User: How does this starting nanobody sit on its target, an archaeal DUF2267 domain-containing protein?

Target: MAGPNYAGNIIVILANLPDFLRIPVLKKRMVEFFSMSDAEKMEIINNALEAGPTIPFPNFAKLFKTWLEILTTLPEEQRNGLFSGYINEVSKSPQKLIEFNLDGILEIFLTLKNEEKEILVQSIKKIVSELDVEDKRKLMLIIPDNAKIHLNF

Starting design: QVQLQESGGGLVQAGGSLRLSCAASRSLFNAIVMNWYRQPPGMQRELVATIASNGIIFYADSVKGRFTISRDRARNTVYLQMNSLKPEDTGVYYCNAFLPIDEWGGRQRYWGQGTQVTVSS

Here is the predicted structure of the unmutated complex.
């Protein structure tokens, strides 16, 4: 099959849109995600992990901050489902996480409101606590020490 | 703008060894991650081994203890030493590198053309 699946390319498109288009399109795509099949969800996650690290960081930062903000407005089950999908894929393929600018990602997280940060930390800690010992060990090796402090690990 | 060329594949009996090489057309000093992938017949490409610039190394569970990834900065080459080969290791092996392409944070993955490894029983 030539290239990534077409449903999974949307993350690259969103990163390159002007701000006024990115926000409503990203909200729509995130709502649609929860009605998709497990196979379709996995394809979207894998494309985001593949494409994300290649996006010039200023564009990535706008997309990622918007994504985090929308996540804090979702029901906990939906937010946890998204984090679980990404964390499970990274646990299987740790090189995908290493490719990201993790220090930059932490900086984006720190620009959020305190309430938003607390919501995200609660969800992340829950999903990480559910990983087996080896997968948790792999993530702890890759995640910057400063990020571990902010996530209370 | 980066070319990767794999070599060292071939036909080998089960239990044998091969050493794959991945030569790059320019320095890999700035590589964030170097990977070996393989594609078994009729299957999707899968990760075999990873070596990161910060010294982190990962192996797929199916090859742990049998395969070793390494790099030689002087030869601008990444290696995959494959010992105790099994028929299940048969496939096309690809080298992959993730590097900056400019100072503005752009990064790109480069793939080699692949080298065939066939392990007979």
């Amino acid at each position: 099959m030539a290239g990534p699946n077409y449903a999974g390319n949307i993350i690259v498109i969103l990163a390159n849109l002007p701000d006024f288009l990115r926000i409503p399109v990203l909200k729509k795509r995130m709502v649609e995600f929860f009605s998709m099949s497990d196979a379709e969800k996995m394809e979207i996650i894998n494309n985001a992990l593949e494409a994300g690290p290649t996006i010039p960081f200023p564009n990535f930062a706008k997309l990622f901050k918007t994504w985090l903000e929308i996540l804090t407005t979702l029901p906990e089950e939906q937010r946890n489902g998204l984090f679980s999908g990404y964390i499970n894929e990274v646990s299987k393929s740790p090189q995908k996480l290493i490719e990201f600018n993790l220090d930059g990602i932490l900086e984006i997280f720190l620009t959020l409101k305190n309430e938003e940060k607390e919501i995200l930390v609660q969800s992340i800690k829950k999903i990480v606590s559910e990983l087996d010992v080896e997968d948790k060990r792999k993530l702890m090796l890759i995640i910057p020490d400063n990020a571990k402090i902010h996530l209370n690990f | 703008q980066v070319q990767l060329q794999e070599s060292g594949g071939g036909l080998v009996q089960a239990g044998g060894s091969l050493r794959l090489s991945c030569a790059a057309s320019r320095s890999l000093f700035n590589a964030i991650v170097m990977n070996w992938y393989r594609q078994p017949p009729g299957m999707q490409r899968e990760l075999v081994a990873t070596i990161a610039s910060n010294g982190i190394i990962f192996y797929a569970d199916s090859v742990k203890g049998r395969f070793t990834i390494s790099r030689d900065r002087a030869r601008n080459t990444v290696y995959l030493q494959m010992n105790s080969l099994k028929p299940e290791d048969t496939g096309v092996y690809y080298c992959n590198a993730f590097l900056p392409i400019d100072e503005w944070g752009g990064r790109q993955r480069y793939w080699g053309q692949g080298t065939q490894v066939t392990v007979s029983s």

Reply: It sits on a largely helical surface. Its Tyr37, Leu47 and Thr50 surround target Gln95, while Ile56 and Phe58 in CDR2 cover a mostly hydrophobic patch. Val33 in CDR1 and Phe98, Arg107 and Arg109 in CDR3 gather around target Glu99. Numbering runs sequentially along each chain, without an antibody scheme. All structures and binding effects discussed here are computed, not measured.

User: What happens with Val33→Ile, Gly106→Arg and Gln108→Glu in the binder?

Reply: Val33 rests against target Glu99, Gly106 grazes target Thr54, and Gln108 has no stable partner. The mutant is predicted to bind much more weakly than the start, which remains the baseline. No reliable pose emerges, and the three effects cannot be separated.

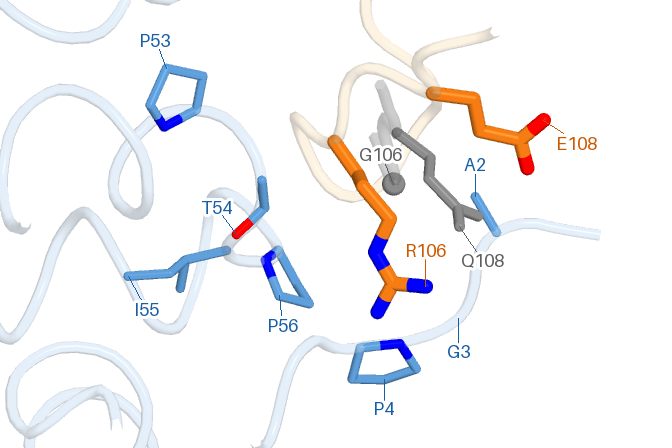
Gly106→Arg and Gln108→Glu near target Pro53 to Pro56, with old side chains gray, new ones orange and target residues blue. Throughout, dashed lines are the polar contacts of just the one model drawn; a bond that most other predictions lack is treated as absent in the text.

User: What about Val33→Thr, Trp104→Asp and Gln108→Val?

Reply: Val33 touches target Glu99, Trp104 brushes target Pro56, and Gln108 makes no lasting contact. This mutant is predicted to bind more tightly, and all three substitutions enter the baseline.

Thr33 adds a hydrogen bond to target Glu99, which binder Ile32 now touches too, while binder Arg109 loses its packing and backbone hydrogen bond with target Glu50. Asp104 and Val108 gain no contacts. Threonine offers a carboxylate a hydroxyl at about valine's size, a plausible benefit, though this mutant does not isolate it.

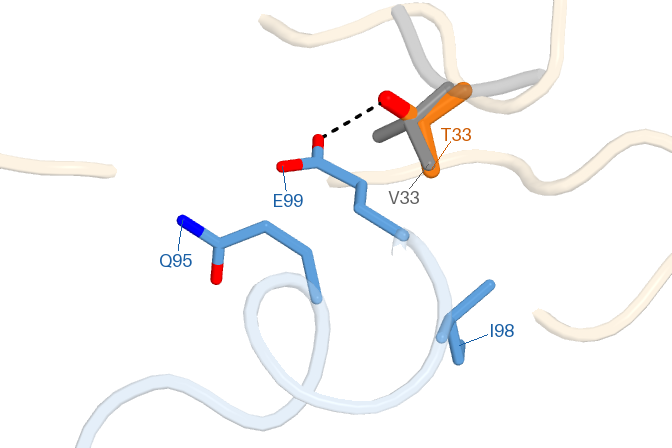
Val33→Thr beside target Gln95, Ile98 and Glu99.

User: How does Phe58→Ile fare?

Reply: Phe58 lies against target Pro94, Ile98, Lys138 and Ile142. Predicted binding is about unchanged, and the baseline keeps phenylalanine. Isoleucine reaches only target Pro94 and Ile98, suggesting that covering those two supplies much of this position's value.

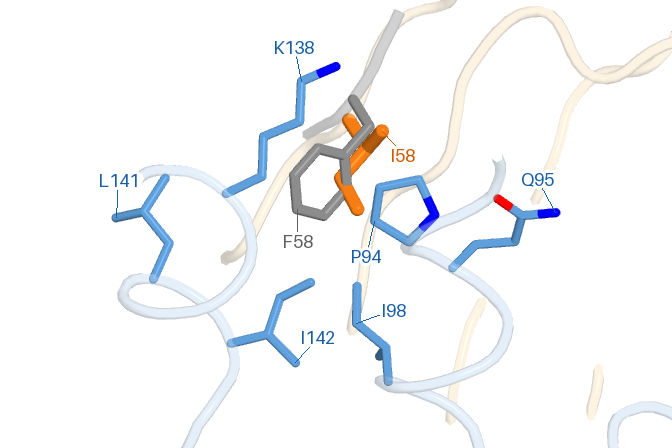
Phe58→Ile with target Pro94, Ile98, Lys138 and Ile142.

User: And Arg109→Pro?

Reply: Arg109 forms a salt bridge with target Glu99. The substitution is expected to hurt greatly, and the binder cannot be placed with confidence. Proline removes the positive charge and restricts the backbone, either of which could matter.

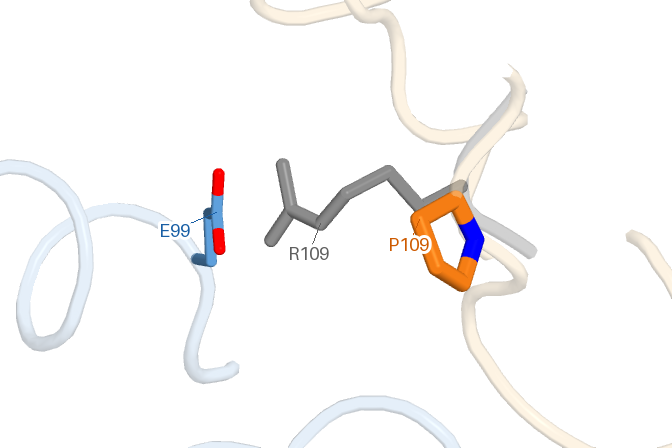
Arg109→Pro, overlaid on the baseline pose, near target Glu99.

User: What does Ile32→Val do?

Reply: Ile32 leans on target Glu99. The mutant is predicted to bind far more weakly. Valine has no stable contact, binder Phe58 loses target Lys138, and binder Lys64 comes close to that same positive residue. Lost packing and charge repulsion may together explain why removing one carbon costs so much.

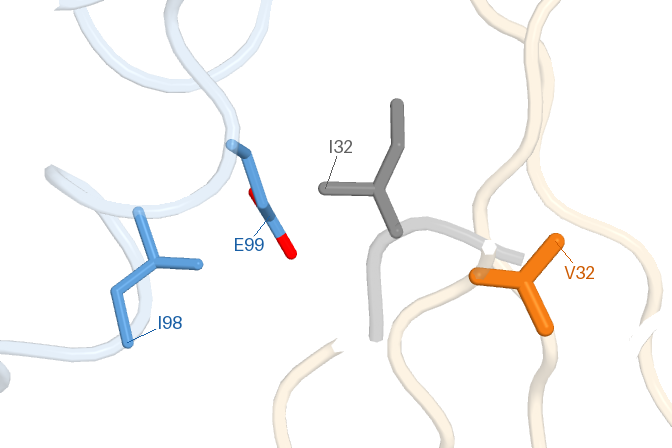
Ile32→Val beside target Ile98 and Glu99.

User: How about Thr50→Asn, Phe98→Leu and Arg107→Phe?

Reply: Thr50 touches target Gln95, and Phe98 meets target Pro53, Thr54 and Glu99. Arg107 hydrogen-bonds to the target backbone at Thr54 and Glu99. Together the substitutions are expected to hurt badly, and no dependable pose results. Phenylalanine's side chain cannot donate arginine's hydrogen bonds, but the other changes may contribute.

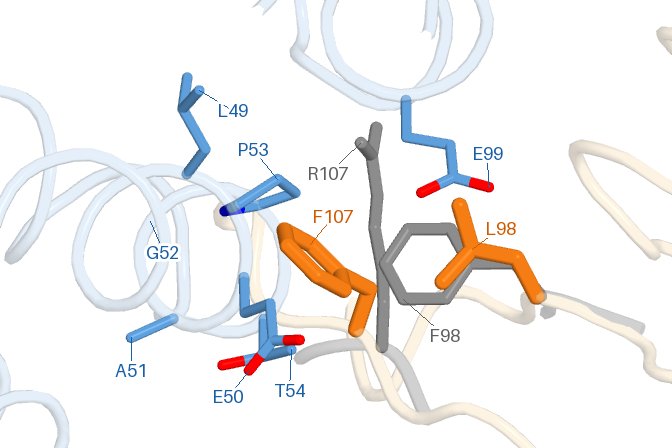
Arg107→Phe and Phe98→Leu, overlaid on the baseline pose, near target Pro53, Thr54 and Glu99.

User: What follows from Thr33→Leu, Ala52→Leu and Asp104→Ile?

Reply: Thr33 hydrogen-bonds to target Glu99, Ala52 sits against target Ile98, and Asp104 skims target Pro56. Much weaker binding is predicted, with the pose left uncertain. Losing the hydroxyl and crowding the interface with two leucines are both possible causes.

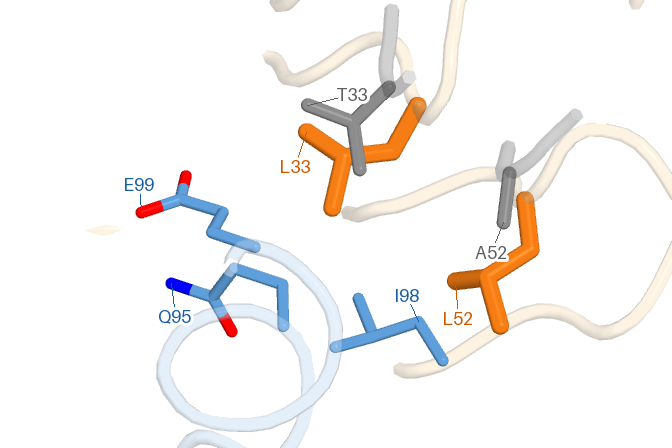
Thr33→Leu and Ala52→Leu with target Gln95, Ile98 and Glu99.

User: And Ile56→Met?

Reply: Ile56 contacts target Leu141. This mutant is predicted to bind more weakly. Methionine reaches both target Leu141 and Ile142, and binder Arg109 regains its packing and hydrogen bond with target Glu50, so the contacts do not explain the decline.

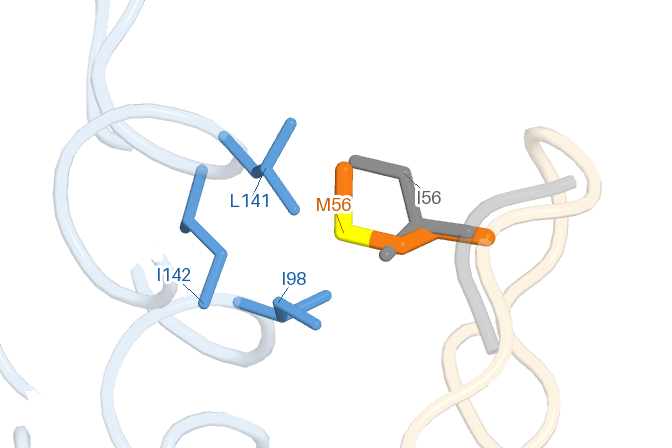
Ile56→Met beside target Ile98, Leu141 and Ile142.

User: What about Ile32→Phe, Phe58→Arg and Gly105→Arg?

Reply: Ile32 touches target Glu99, Phe58 covers the patch around target Ile98 and Lys138, and Gly105 grazes target Pro56. The combination is expected to hurt severely and yields no trustworthy pose. Arg58 would bring positive charge onto a greasy surface beside a lysine, one possible cause among several.

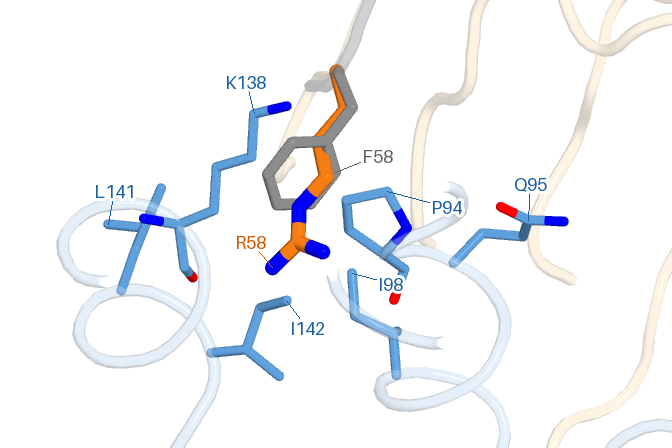
Phe58→Arg, overlaid on the baseline pose, with target Pro94, Ile98, Lys138 and Ile142.

User: What does Phe98→Arg do?

Reply: Phe98 rests on target Pro53, Thr54 and Glu99. The mutant is predicted to bind much more weakly, and its placement is unresolved. Despite the nearby glutamates, a long charged side chain may fit poorly where binder Arg107 and Arg109 already converge.

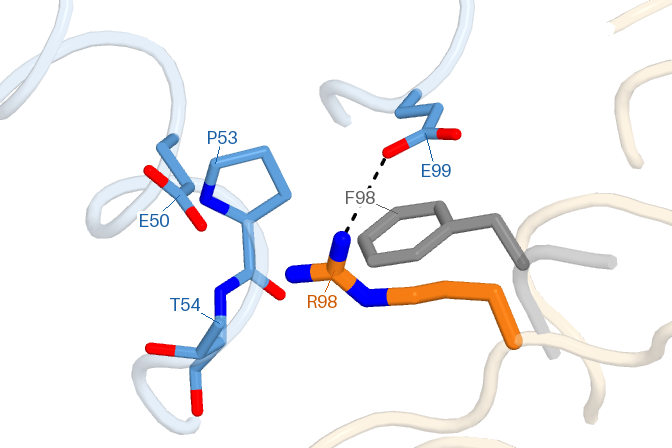
Phe98→Arg among target Glu50, Pro53, Thr54 and Glu99.

User: What does Phe98→Val do?

Reply: It replaces the same ring against target Pro53, Thr54 and Glu99. This mutant is predicted to bind more tightly and becomes the baseline.

Val98 touches only target Glu99, but its neighbors adjust. Binder Asp104 gains a backbone-to-backbone hydrogen bond with target Phe57, and Arg107 shifts its own from target Thr54 to Pro53. Binder Ile32 moves from target Glu99 to Ile98, and binder Lys64 is no longer close to the like-charged target Arg137. A compact, nonpolar side chain may let CDR3 settle better along the target backbone.

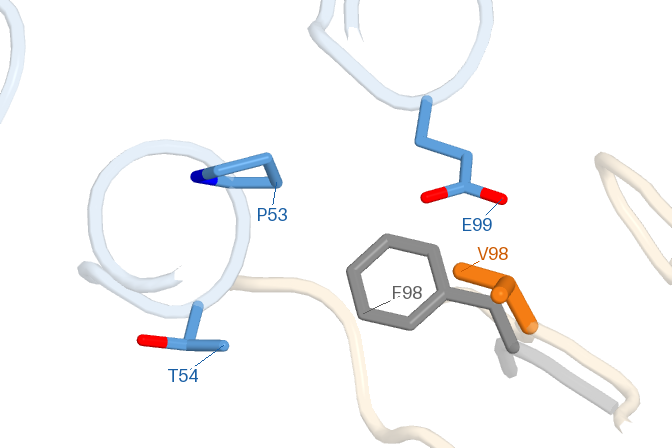
Phe98→Val with target Pro53, Thr54 and Glu99.

User: How do Asn35→Lys, Gly106→His and Arg107→Tyr fare?

Reply: Asn35 hydrogen-bonds to target Glu99, and Gly106 lightly skirts target Pro53 through Phe57. Arg107 lies against target Pro53 and Asn101 and bonds to the target backbone at Pro53, Glu99 and Phe100. Predicted binding is far weaker than the baseline's, with no convincing pose. The substitutions may disrupt those hydrogen bonds while adding bulk where space is short.

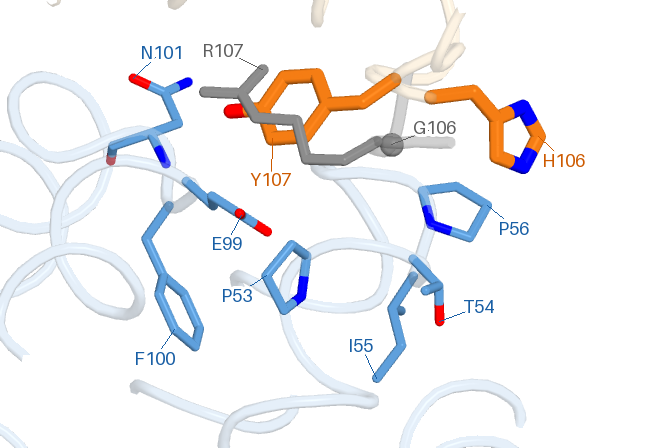
Arg107→Tyr and Gly106→His near target Pro53 to Pro56 and Glu99 to Asn101.

User: And Arg109→Gly?

Reply: In this baseline, Arg109 forms salt bridges with target Glu50 and Glu99, also touching Glu50 and bonding to its backbone. The substitution is expected to hurt greatly. Glycine holds no stable contact. Taken with the proline mutant, this suggests that the acidic patch favors a long, positive side chain.

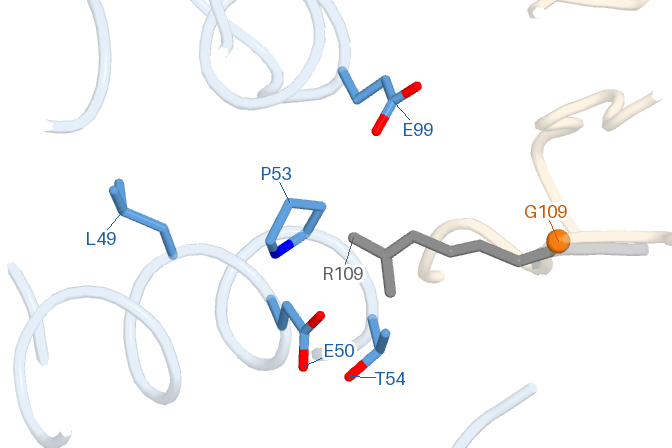
Arg109→Gly with target Glu50, Pro53 and Glu99.

User: What about Thr33→Pro, Val98→Phe and Gly106→Arg?

Reply: Thr33 touches target Ile98 and bonds to target Glu99, Val98 meets that glutamate too, and Gly106 skims target Pro53 through Phe57. The mutant is predicted to bind much more weakly and has no reliable pose. It removes a hydroxyl, restores the less favored ring and enlarges a glycine, so several causes are plausible.

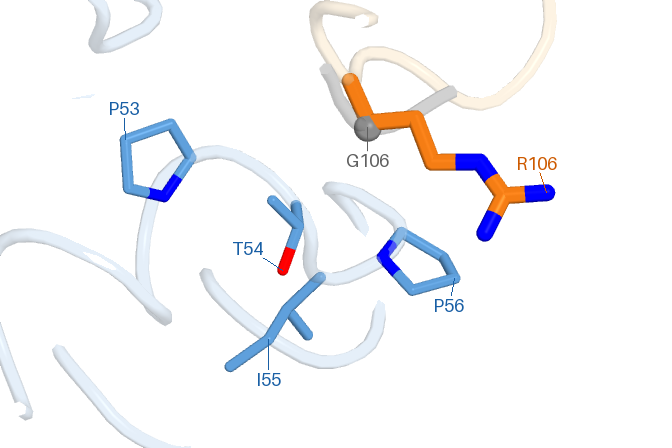
Gly106→Arg from the triple mutant, beside target Pro53 to Pro56.

User: What does Gly106→Arg do alone?

Reply: Gly106 makes only glancing contact with target Pro53 through Phe57. Replacing it is expected to hurt badly, and again no pose is dependable. Glycine may permit a close approach or a loop shape that arginine cannot. This substitution could account for much of the loss in both triple mutants containing it.

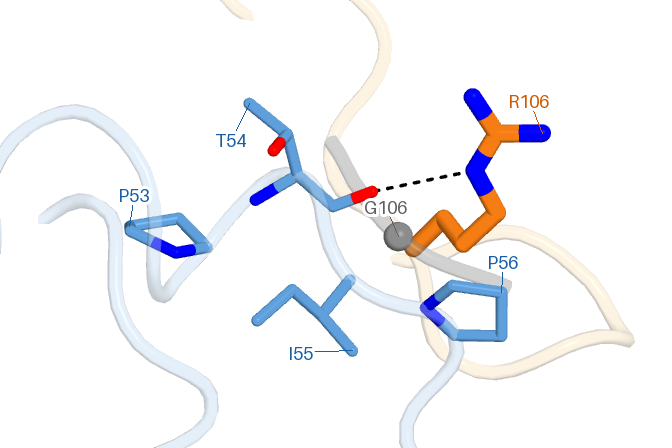
Gly106→Arg alone, beside target Pro53, Thr54, Ile55 and Pro56.

User: How about Asp104→Phe, Arg107→Leu and Arg109→His?

Reply: Asp104 pairs its backbone with that of target Phe57, Arg107 bonds to the target backbone, and Arg109 bridges target Glu50 and Glu99. Far weaker binding is predicted, without a clear pose. Losing both arginines probably strips CDR3 of important polar contacts, although no single effect is isolated.

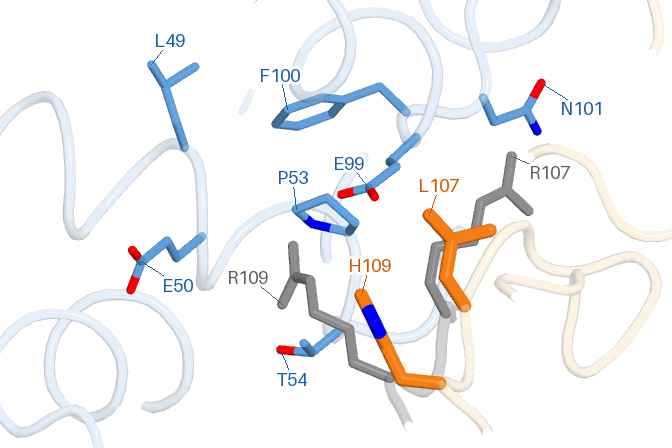
Arg107→Leu and Arg109→His with target Glu50, Pro53, Glu99, Phe100 and Asn101.

User: What happens with Thr33→Ile?

Reply: Thr33 sits against target Ile98 and Glu99 and hydrogen-bonds to the latter. The mutant is predicted to bind much more weakly. Isoleucine keeps the packing but loses the bond. Binder Ile32 and Ala52 leave target Ile98, Arg107 trades packing on target Asn101 for Glu99, and binder Ile56 gains target Ile142. This supports a role for the hydroxyl, though extra bulk may also displace the neighbors.

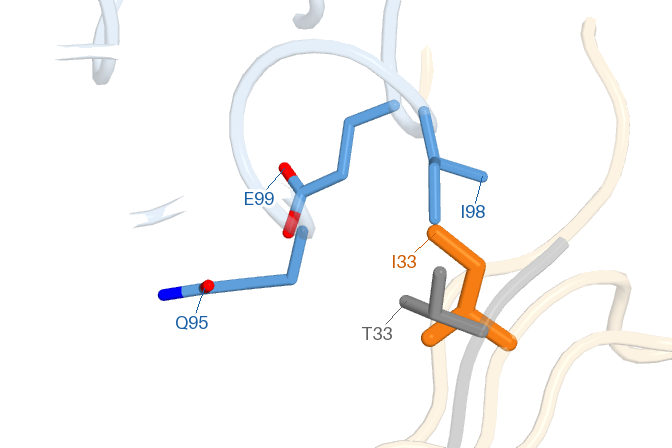
Thr33→Ile beside target Gln95, Ile98 and Glu99.

User: And Asn35→Phe, Asp104→Thr and Gly105→Ser?

Reply: Asn35 bonds to target Glu99, Asp104 bonds to the backbone of target Phe57, and Gly105 brushes target Pro56 and Phe57. These substitutions are expected to hurt severely, leaving the pose uncertain. A bulky ring replacing one of the glutamate's polar partners is a likely problem, but the loop changes could also matter.

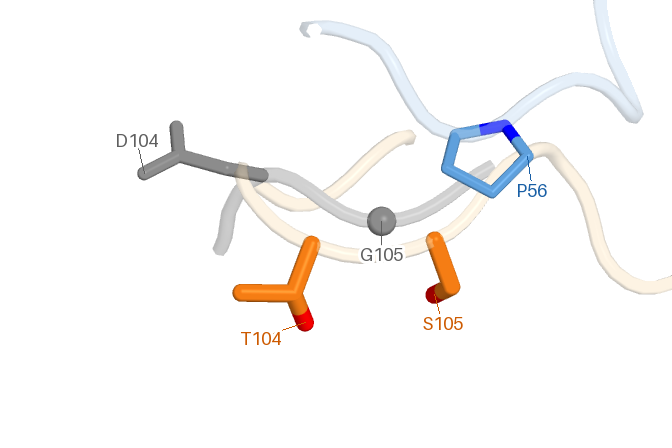
Asp104→Thr and Gly105→Ser, overlaid on the baseline pose, near target Pro56.

User: Which design is best overall?

Reply: The one carrying Val33→Thr, Phe98→Val, Trp104→Asp and Gln108→Val. It is predicted to bind far more tightly than the start, with a confidently modelled interface.

Final design: QVQLQESGGGLVQAGGSLRLSCAASRSLFNAITMNWYRQPPGMQRELVATIASNGIIFYADSVKGRFTISRDRARNTVYLQMNSLKPEDTGVYYCNAVLPIDEDGGRVRYWGQGTQVTVSS

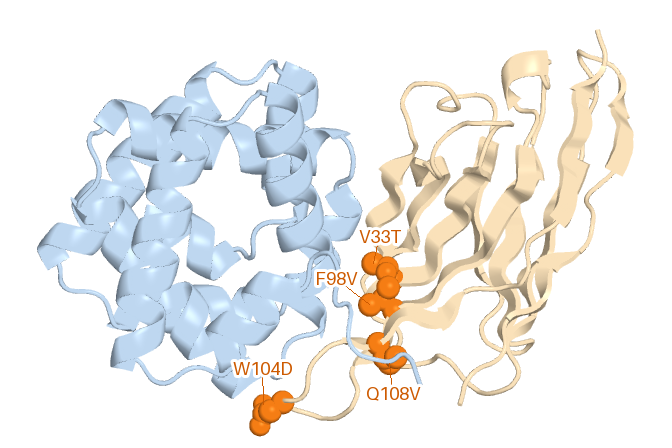
The whole final complex, with the target pale blue, the binder pale orange and side chains that differ from the start as orange spheres.

User: What does this target want from a binder?

Reply: The predictions favor polar partners around target Glu99: a small hydroxyl at binder position 33 and arginine at 109, which also reaches target Glu50. Binder Asn35 and Arg107 extend that network, though they change only in combinations. In CDR3, the predictions favor compact valine at 98 and glycine at 106, with positions 104 and 107 bonding to the target backbone.

Hydrophobic contact comes from binder Ile32, Ala52 and Phe58 on target Ile98, and from Ile56 on target Leu141, with isoleucine also tolerated at 58. Binder Tyr37, Leu47 and Thr50 hold target Gln95, and binder Lys64 pairs with target Glu134, but no mutant isolates their value.

The predictions argue against arginine at binder positions 98 or 106, isoleucine at 33, valine at 32, methionine at 56, and removing Arg109. They favor side chains that fit the space and preserve the hydrogen bonds, even when a larger one would touch more of the target.